User: The target is a bacteriophage protein.

Target sequence: MNVVPITGRRPEEHPKATHLPLCTVLTPELARCLEAVNSATRALRQARIPIEQTSVLDRRLFIREEDSLRLHRHFRKAIRGIRQTTYGMVTVHVVSLLDVDVAWTTPVKEQDQ

Starting minibinder sequence: SIMEEAAERFMSVFAGYEDEQDVIDGFKNLAQVIAAEVGMSEREVQRMLIRALRKTATSPRERRIARIAEEDFRRQQQ

Backbone model:
Amino acid sequence: MNVVPITGRRPEEHPKATHLPLCTVLTPELARCLEAVNSATRALRQARIPIEQTSVLDRRLFIREEDSLRLHRHFRKAIRGIRQTTYGMVTVHVVSLLDVDVAWTTPVKEQDQ
Amino acid sequence: SIMEEAAERFMSVFAGYEDEQDVIDGFKNLAQVIAAEVGMSEREVQRMLIRALRKTATSPRERRIARIAEEDFRRQQQ
């Protein structure tokens, strides 16, 4: 008998006891996230685009900059949204694909600093 | 146990997947999420999940995905 938080995660009563919060991790939202990431991973693998890093909770797959052209060629009709954000010496490029983000980074030129 | 519950949820989501690599990808991604929540390494979580999968898998489909995950884990040790 517990009040379930709206976020789906209960407040921790025993910081040392991590087992209970873990049991509630696989919620419907997380399951959908896992399925979306899995589907996008399969699509990139079929296009022979290696995934450098996966951030499951952010629904974000990182690829090499050199593979970005292949990404656009293979998924031209499925890619939605093209955006970029600069963090210091690195620019992160992001596109939306199959309910996940696919991202790569490029260096910022020193003359632009 | 909590790992047994996580293993059962993994099986409920991924037991219908036919492609072995899809099962492997899903297993590793679940381990990443659990590792982040409890502050353990992904490899320790994978080991614990494999143990839980072996203990809780009862159907042929569940035993199949447990075997796939375990074989991939062993390959990574080499």
């Amino acid at each position: 008998m517990n009040v379930v938080p709206i976020t789906g995660r209960r407040p921790e009563e025993h910081p040392k006891a991590t087992h209970l919060p873990l049991c509630t991790v696989l919620t419907p939202e997380l399951a959908r996230c896992l399925e979306a990431v899995n589907s996008a991973t399969r699509a990139l693998r079929q296009a022979r685009i290696p995934i450098e890093q996966t951030s499951v909770l952010d629904r974000r797959l990182f690829i090499r900059e050199e593979d970005s052209l292949r990404l656009h060629r293979h998924f031209r009709k499925a890619i939605r949204g093209i955006r970029q954000t600069t963090y210091g010496m690195v620019t992160v490029h992001v596109v939306s694909l199959l309910d996940v983000d696919v991202a790569w980074t490029t260096p910022v030129k020193e003359q632009d600093q | 146990s909590i790992m047994e519950e996580a293993a059962e949820r993994f099986m409920s989501v991924f037991a219908g997947y036919e492609d072995e690599q899809d099962v492997i990808d899903g297993f590793k991604n679940l381990a990443q999420v659990i590792a982040a929540e409890v502050g353990m390494s992904e490899r320790e979580v994978q080991r614990m999940l494999i143990r839980a999968l072996r203990k809780t898998a009862t159907s042929p489909r569940e035993r199949r995905i447990a075997r796939i995950a375990e074989e991939d884990f062993r390959r990574q040790q080499q």

All structures and binding outcomes here are computed predictions, not measurements.

Does I34D give this binder better affinity than the starting design, our first reference?

Advisor: No, poorer affinity is predicted. I34, on binder helix 2, rests against target L22. The aspartate only grazes target C23, the binder shifts, and its V13 leaves target E35. A charge probably suits this nonpolar patch poorly.

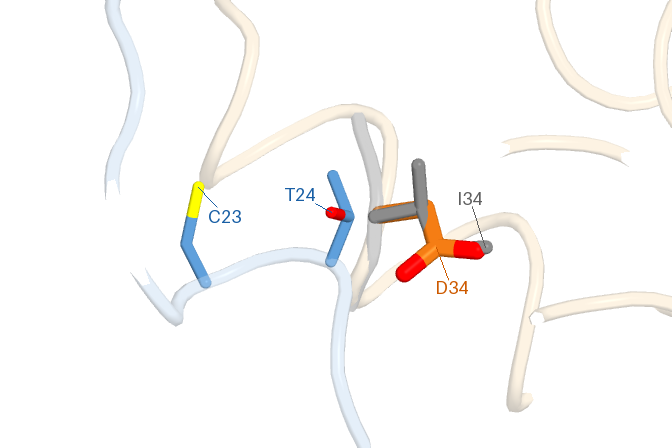
I34D near target C23 and T24, with the old binder overlaid on the new pose, the old side chain gray, the new one orange and target residues blue. Here and below, any dashes link polar atoms that lie close in one sampled model; only those that persist from model to model count as bonds in the text.

User: Were the binder to carry N29A, how would it fare?

Advisor: Likely far worse than the reference. N29, on helix 2, lies against target V56, and the mutant has no reliably predicted placement. Alanine may be too small to fill that space, and it lacks the amide's hydrogen-bonding groups.

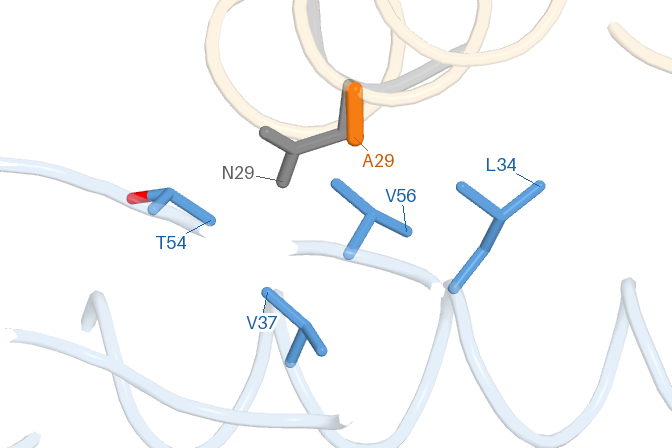
N29A overlaid on the earlier pose, with target L34, V37, T54 and V56.

User: Is binding preserved, improved, or reduced following D25P with Q32E?

Advisor: Greatly reduced, in the prediction. On binder helix 2, D25 touches target T41 and forms a salt bridge with R45, while Q32 hydrogen-bonds to the target backbone at T54 and V56. No convincing complex emerges for the mutant. Proline removes the charge and could distort the helix, but either substitution might be responsible.

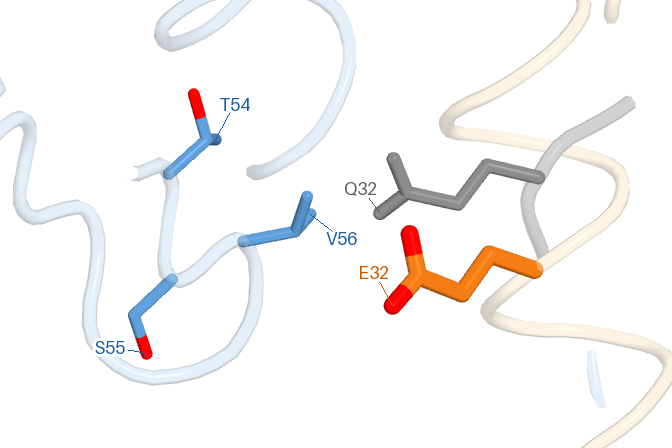
Q32E beside target T54, S55 and V56.

User: Thinking about D25H for the binder. Worth it?

Advisor: Probably not; binding is predicted to fall sharply. Histidine replaces the negative charge facing target R45 with a bulkier, mostly neutral ring, and the binder's position becomes uncertain. This suggests that aspartate's charge, its compact shape or both matter here.

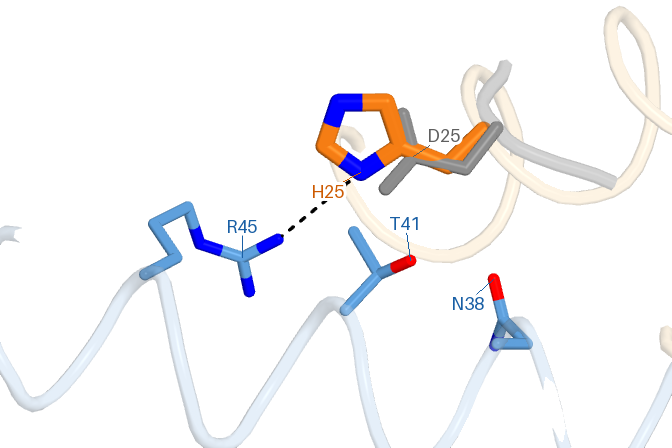
D25H with target N38, T41 and R45.

User: Does D22M with N29E give better affinity than the reference has?

Advisor: No, much poorer affinity is expected. Binder D22, on helix 2, forms salt bridges with target R42 and R45, and binder N29 meets target V56. Methionine cannot make those bridges, and glutamate brings a charge toward a nonpolar side chain. The mutant cannot be placed with confidence, and the two effects cannot be separated.

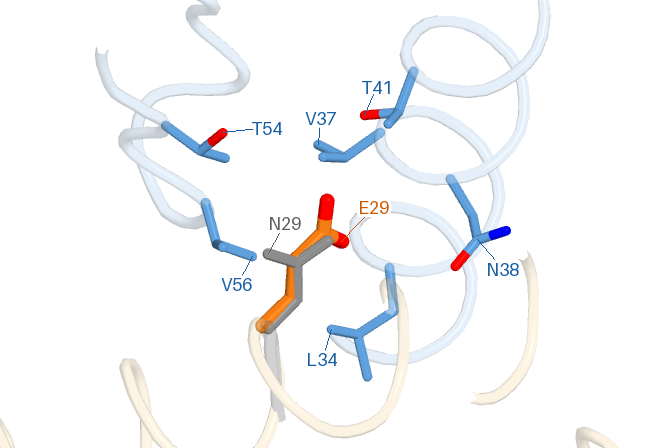
N29E overlaid on the earlier pose, among target L34, V37, N38, T41, T54 and V56.

User: How would a binder carrying Q21W and Q32T fare?

Advisor: Likely far worse than the reference. Binder Q21, on helix 2, leans on target R45, where tryptophan may be too bulky. Threonine may be too short to reach the target backbone as binder Q32 does. With no dependable bound structure, both remain guesses.

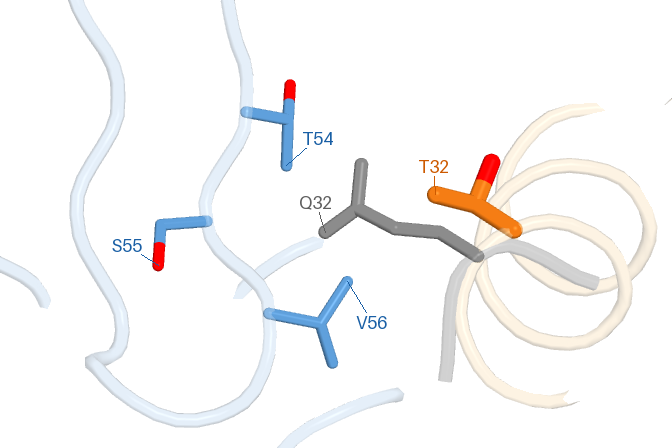
Q32T next to target T54, S55 and V56.

User: Is binding preserved, improved, or reduced following L30V in the binder?

Advisor: Predicted binding is greatly reduced. Binder L30, on helix 2, only brushes target L34, and valine actually sits more snugly against it. Binder N29 also gains a hydrogen bond to target N38. However, binder G26 loses its backbone hydrogen bond to N38, and binder V13 and V33 part from target E35 and L30, respectively. The shorter, beta-branched residue may change how the helix seats.

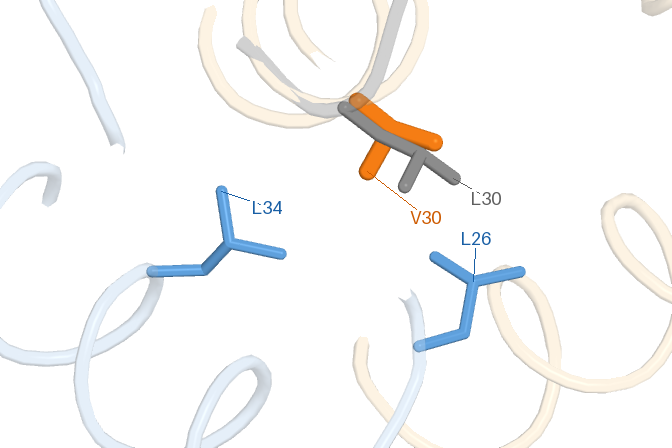
Binder L30V with target L26 and L34.

User: Is I34Y worth making?

Advisor: Probably not; binding is predicted to fall. Tyrosine exchanges isoleucine's contact with target L22 for one with C23. Aspartate also gives up L22, so a compact hydrophobic side chain seems to fit better here.

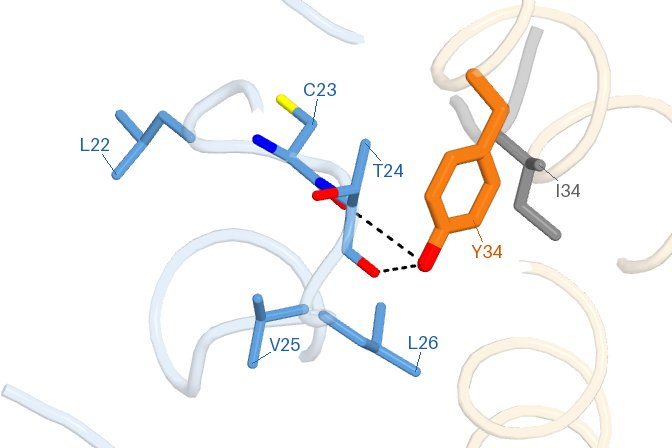
I34Y alongside target residues L22 through L26.

User: Does V13L with E37A give better affinity?

Advisor: Yes, better affinity is predicted, and this mutant becomes the reference. On helix 1, V13 touches target E35, whereas leucine finds no steady partner. On helix 2, alanine keeps glutamate's contact with target V25. The binder shifts, bringing its I2 onto target V25, its E5 onto L22, and its N29 into a hydrogen bond with N38. Binder D22 loses its salt bridge to target R45, G26 its bond to N38, and V33 its contact with L57. Removing a charge beside nonpolar V25 plausibly helps, though neither substitution is tested alone.

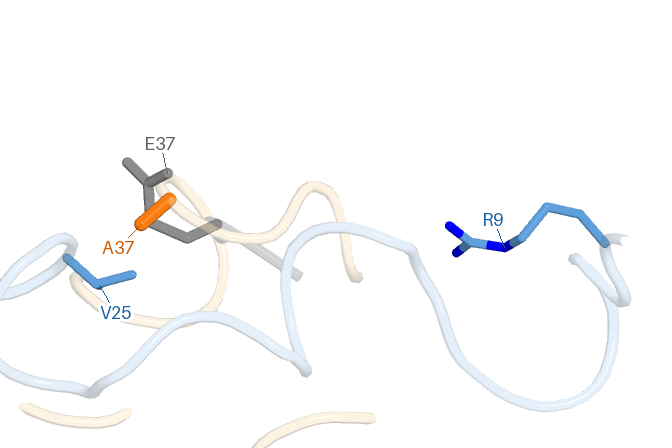
E37A near target R9 and V25.

User: Were this new reference to carry Y17L and N29V, how would it fare?

Advisor: Likely far worse. Binder Y17, in a loop, only skims target R42, but N29 now both bonds to target N38 and touches V56. Valine cannot supply that side-chain bond, and the mutant has no trustworthy placement. That fits a need for asparagine, although Y17L may contribute.

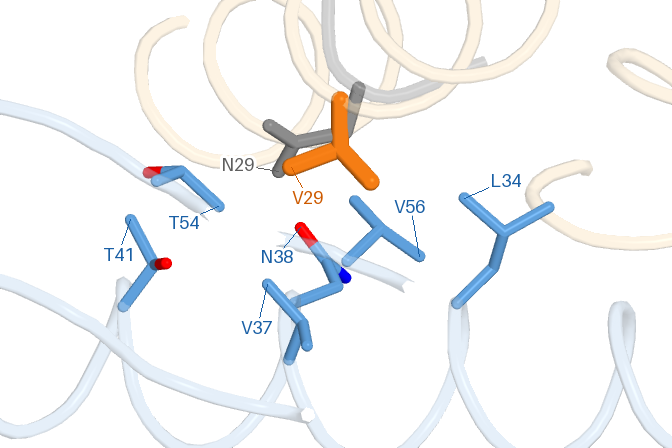
N29V among target L34, V37, N38, T41, T54 and V56.

User: Is binding preserved, improved, or reduced following D25E?

Advisor: Sharply reduced, as modelled. Glutamate keeps the contact with target T41 and the salt bridge to R45, but no longer nestles against that arginine. Binder D22 regains its bridge to R45, while binder A6 leaves target L22. Charge alone appears insufficient, and aspartate's shorter reach probably matters.

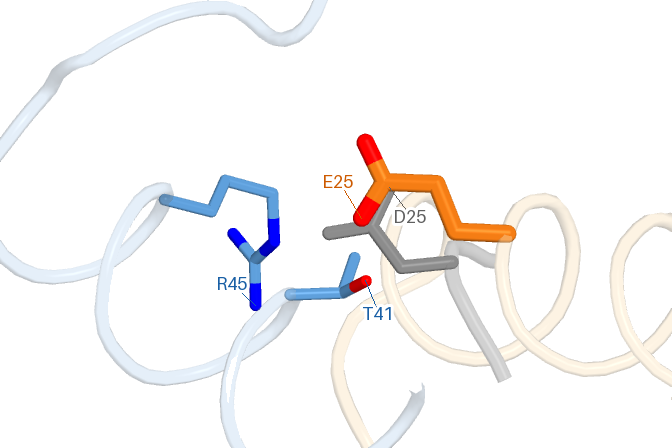
D25E with target T41 and R45.

User: Thinking about A36R. Worth it?

Advisor: Probably not; weaker binding is expected. A36, on helix 2, hardly reaches target L57, while arginine lies against it. The contacts do not explain the decline, though holding a flexible, charged side chain beside leucine may carry a cost.

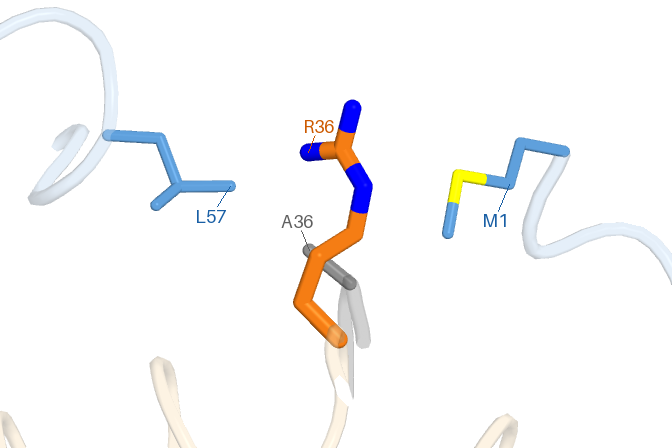
A36R near target M1 and L57.

User: Does Q21R give better affinity than the reference has?

Advisor: No, poorer affinity is predicted. Like glutamine, arginine rests on target R45, and it adds a hydrogen bond involving the backbone. Binder F14 also reaches target N38, and binder D22 bridges to R45. But the substitution puts positive charges close together, and their repulsion probably outweighs those gains.

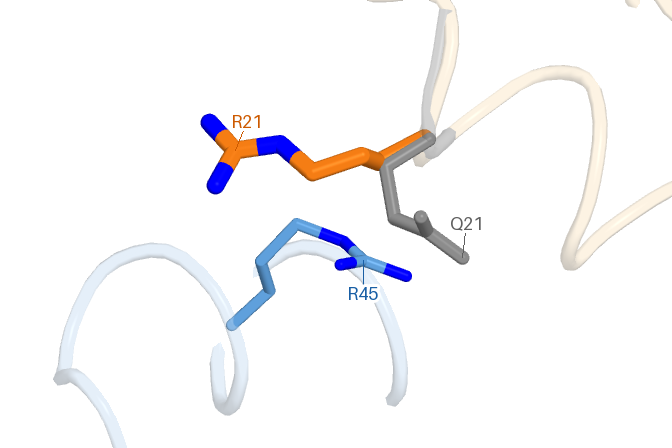
Q21R beside target R45, with the old binder overlaid on the new pose.

User: How would the binder fare with E5V and M40L?

Advisor: Likely worse than the reference. E5, on helix 1, touches target L22 and hydrogen-bonds to its backbone; valine meets target L26 instead. Binder loop residue M40 contacts target P15, while leucine has no lasting partner. In the shifted complex, binder R9, L13 and F14 gain contacts, but I2, A6 and N29 lose theirs with target V25, L22 and N38, respectively. Neither substitution can be singled out.

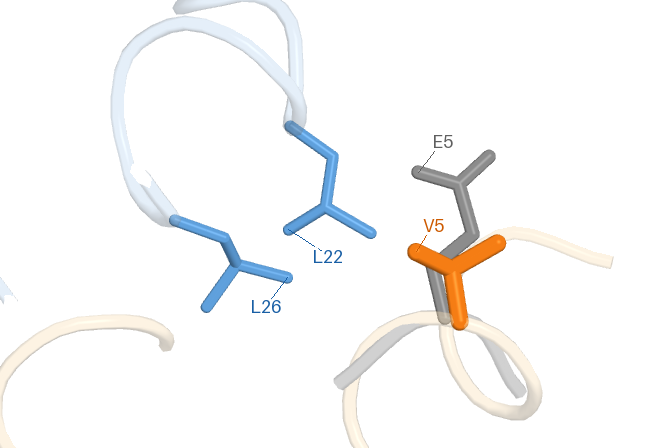
E5V with target L22 and L26, the old binder overlaid on the new pose.

User: Is binding preserved, improved, or reduced following D25S with Q32N?

Advisor: A large reduction is predicted. Serine offers target R45 a hydrogen bond in place of a salt bridge and loses the packing against T41 and R45. Asparagine retains glutamine's bonds to the target backbone at T54 and V56. New contacts from binder F14 and D22 do not compensate. The contacts point toward D25S, but shortening Q32 could also cost something.

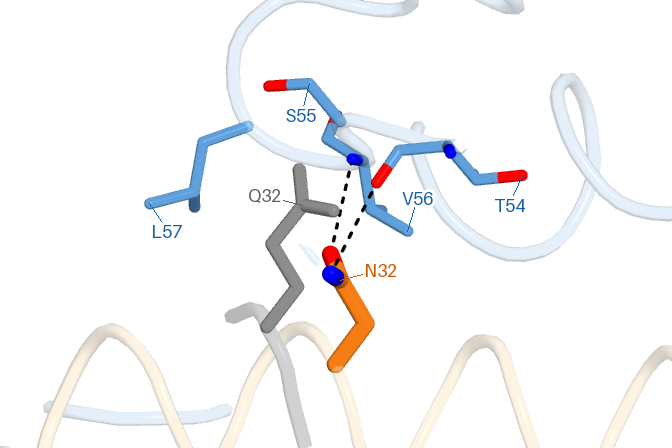
Q32N along target T54, S55, V56 and L57.

User: Would A37N be worth it?

Advisor: Probably not; binding is predicted to drop. Alanine sits against target V25, whereas asparagine holds no stable contact. The binder moves, gaining contacts through F14, D22 and V33, while its I2, E5 and A6 each lose an interaction with target L22. A small nonpolar residue seems the better match for V25.

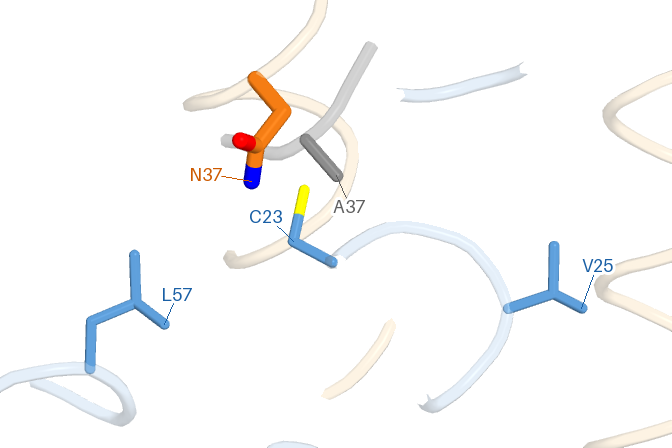
A37N near target C23, V25 and L57.

User: Does Q32Y give this binder better affinity?

Advisor: No, computed affinity is much poorer. Tyrosine lies against target V56 and L57, and binder L13 and F14 pick up contacts, but glutamine's hydrogen bonds to the target backbone at T54 and V56 disappear. Extra packing apparently cannot replace them.

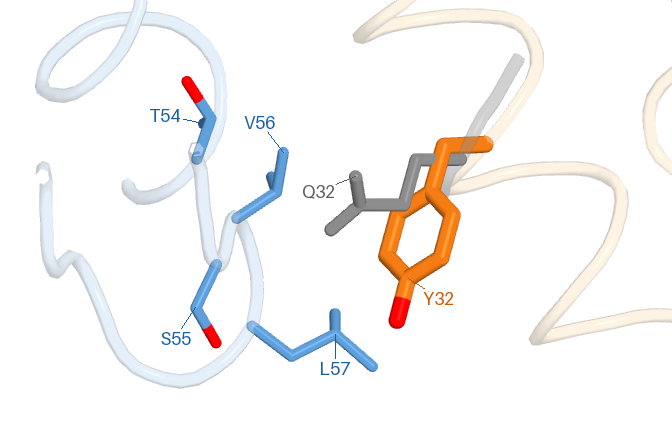
Q32Y beside target T54, S55, V56 and L57.

User: Were the binder to carry R9F, how would it fare?

Advisor: Likely better than the reference, so the substitution is kept. In the reference, R9 on binder helix 1 only grazes target L22, L26 and A31. Phenylalanine settles against target L26, L30 and A31, probably covering this hydrophobic patch better than a charged side chain can. As the binder shifts, its L13 meets target A31, D22 regains the bridge to R45, and G26 regains its backbone bond to N38. Binder I2 and E5 let go of target V25 and L22, respectively.

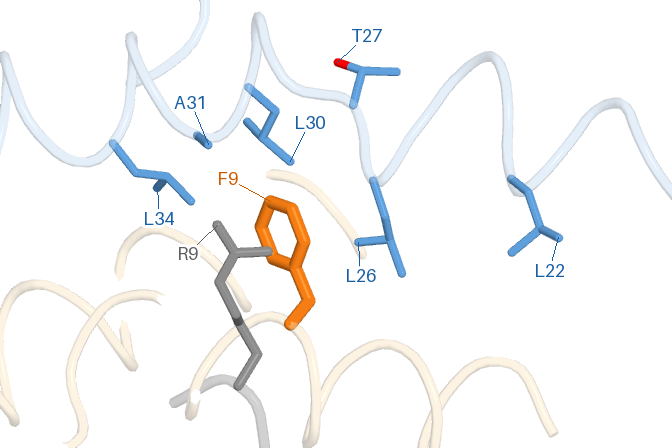
Binder R9F among target L22, L26, T27, L30, A31 and L34.

User: Which design is best overall?

Advisor: The one carrying R9F, V13L and E37A. It is predicted to bind far better than the starting design, with a confidently modelled interface.

Final sequence: SIMEEAAEFFMSLFAGYEDEQDVIDGFKNLAQVIAAAVGMSEREVQRMLIRALRKTATSPRERRIARIAEEDFRRQQQ

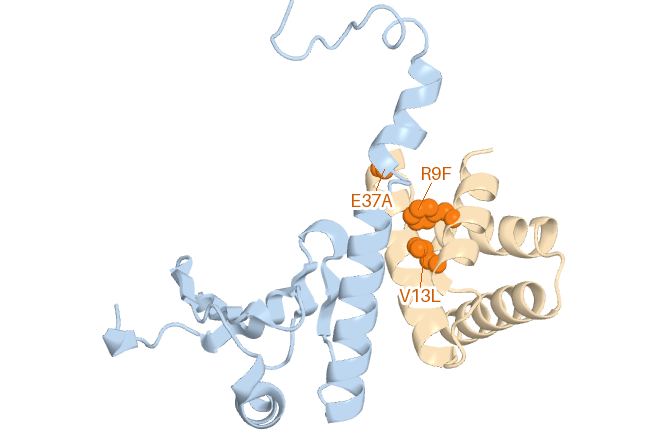
The whole final complex, with the target pale blue, the binder pale orange and side chains that differ from the start as orange spheres.

User: What does this target want from a binder?

Advisor: The predictions favor closely fitted polar residues along binder helix 2. D22 and D25 pair with the target's R42 and R45 patch, with aspartate preferred even over glutamate at 25, and neutral Q21 sits alongside. N29 lies against target V56, Q32 offers an amide to the target backbone at T54 and V56, and the backbone of G26 bonds to target N38.

Elsewhere they favor nonpolar side chains of suitable size. These are an aromatic ring at binder position 9 for target L26, L30 and A31, leucine at 30 facing target L34, and isoleucine at 34. Binder V33 covers target L30, V56 and L57, while binder L13 and A37, which arrive together, meet target A31 and V25.

They disfavor a positive charge beside target R45, aspartate or tyrosine at binder position 34, asparagine at 37, and every tested replacement of binder D25, N29 or Q32. Added contacts alone are a poor guide, since several mutants gain them and are still predicted to bind less well.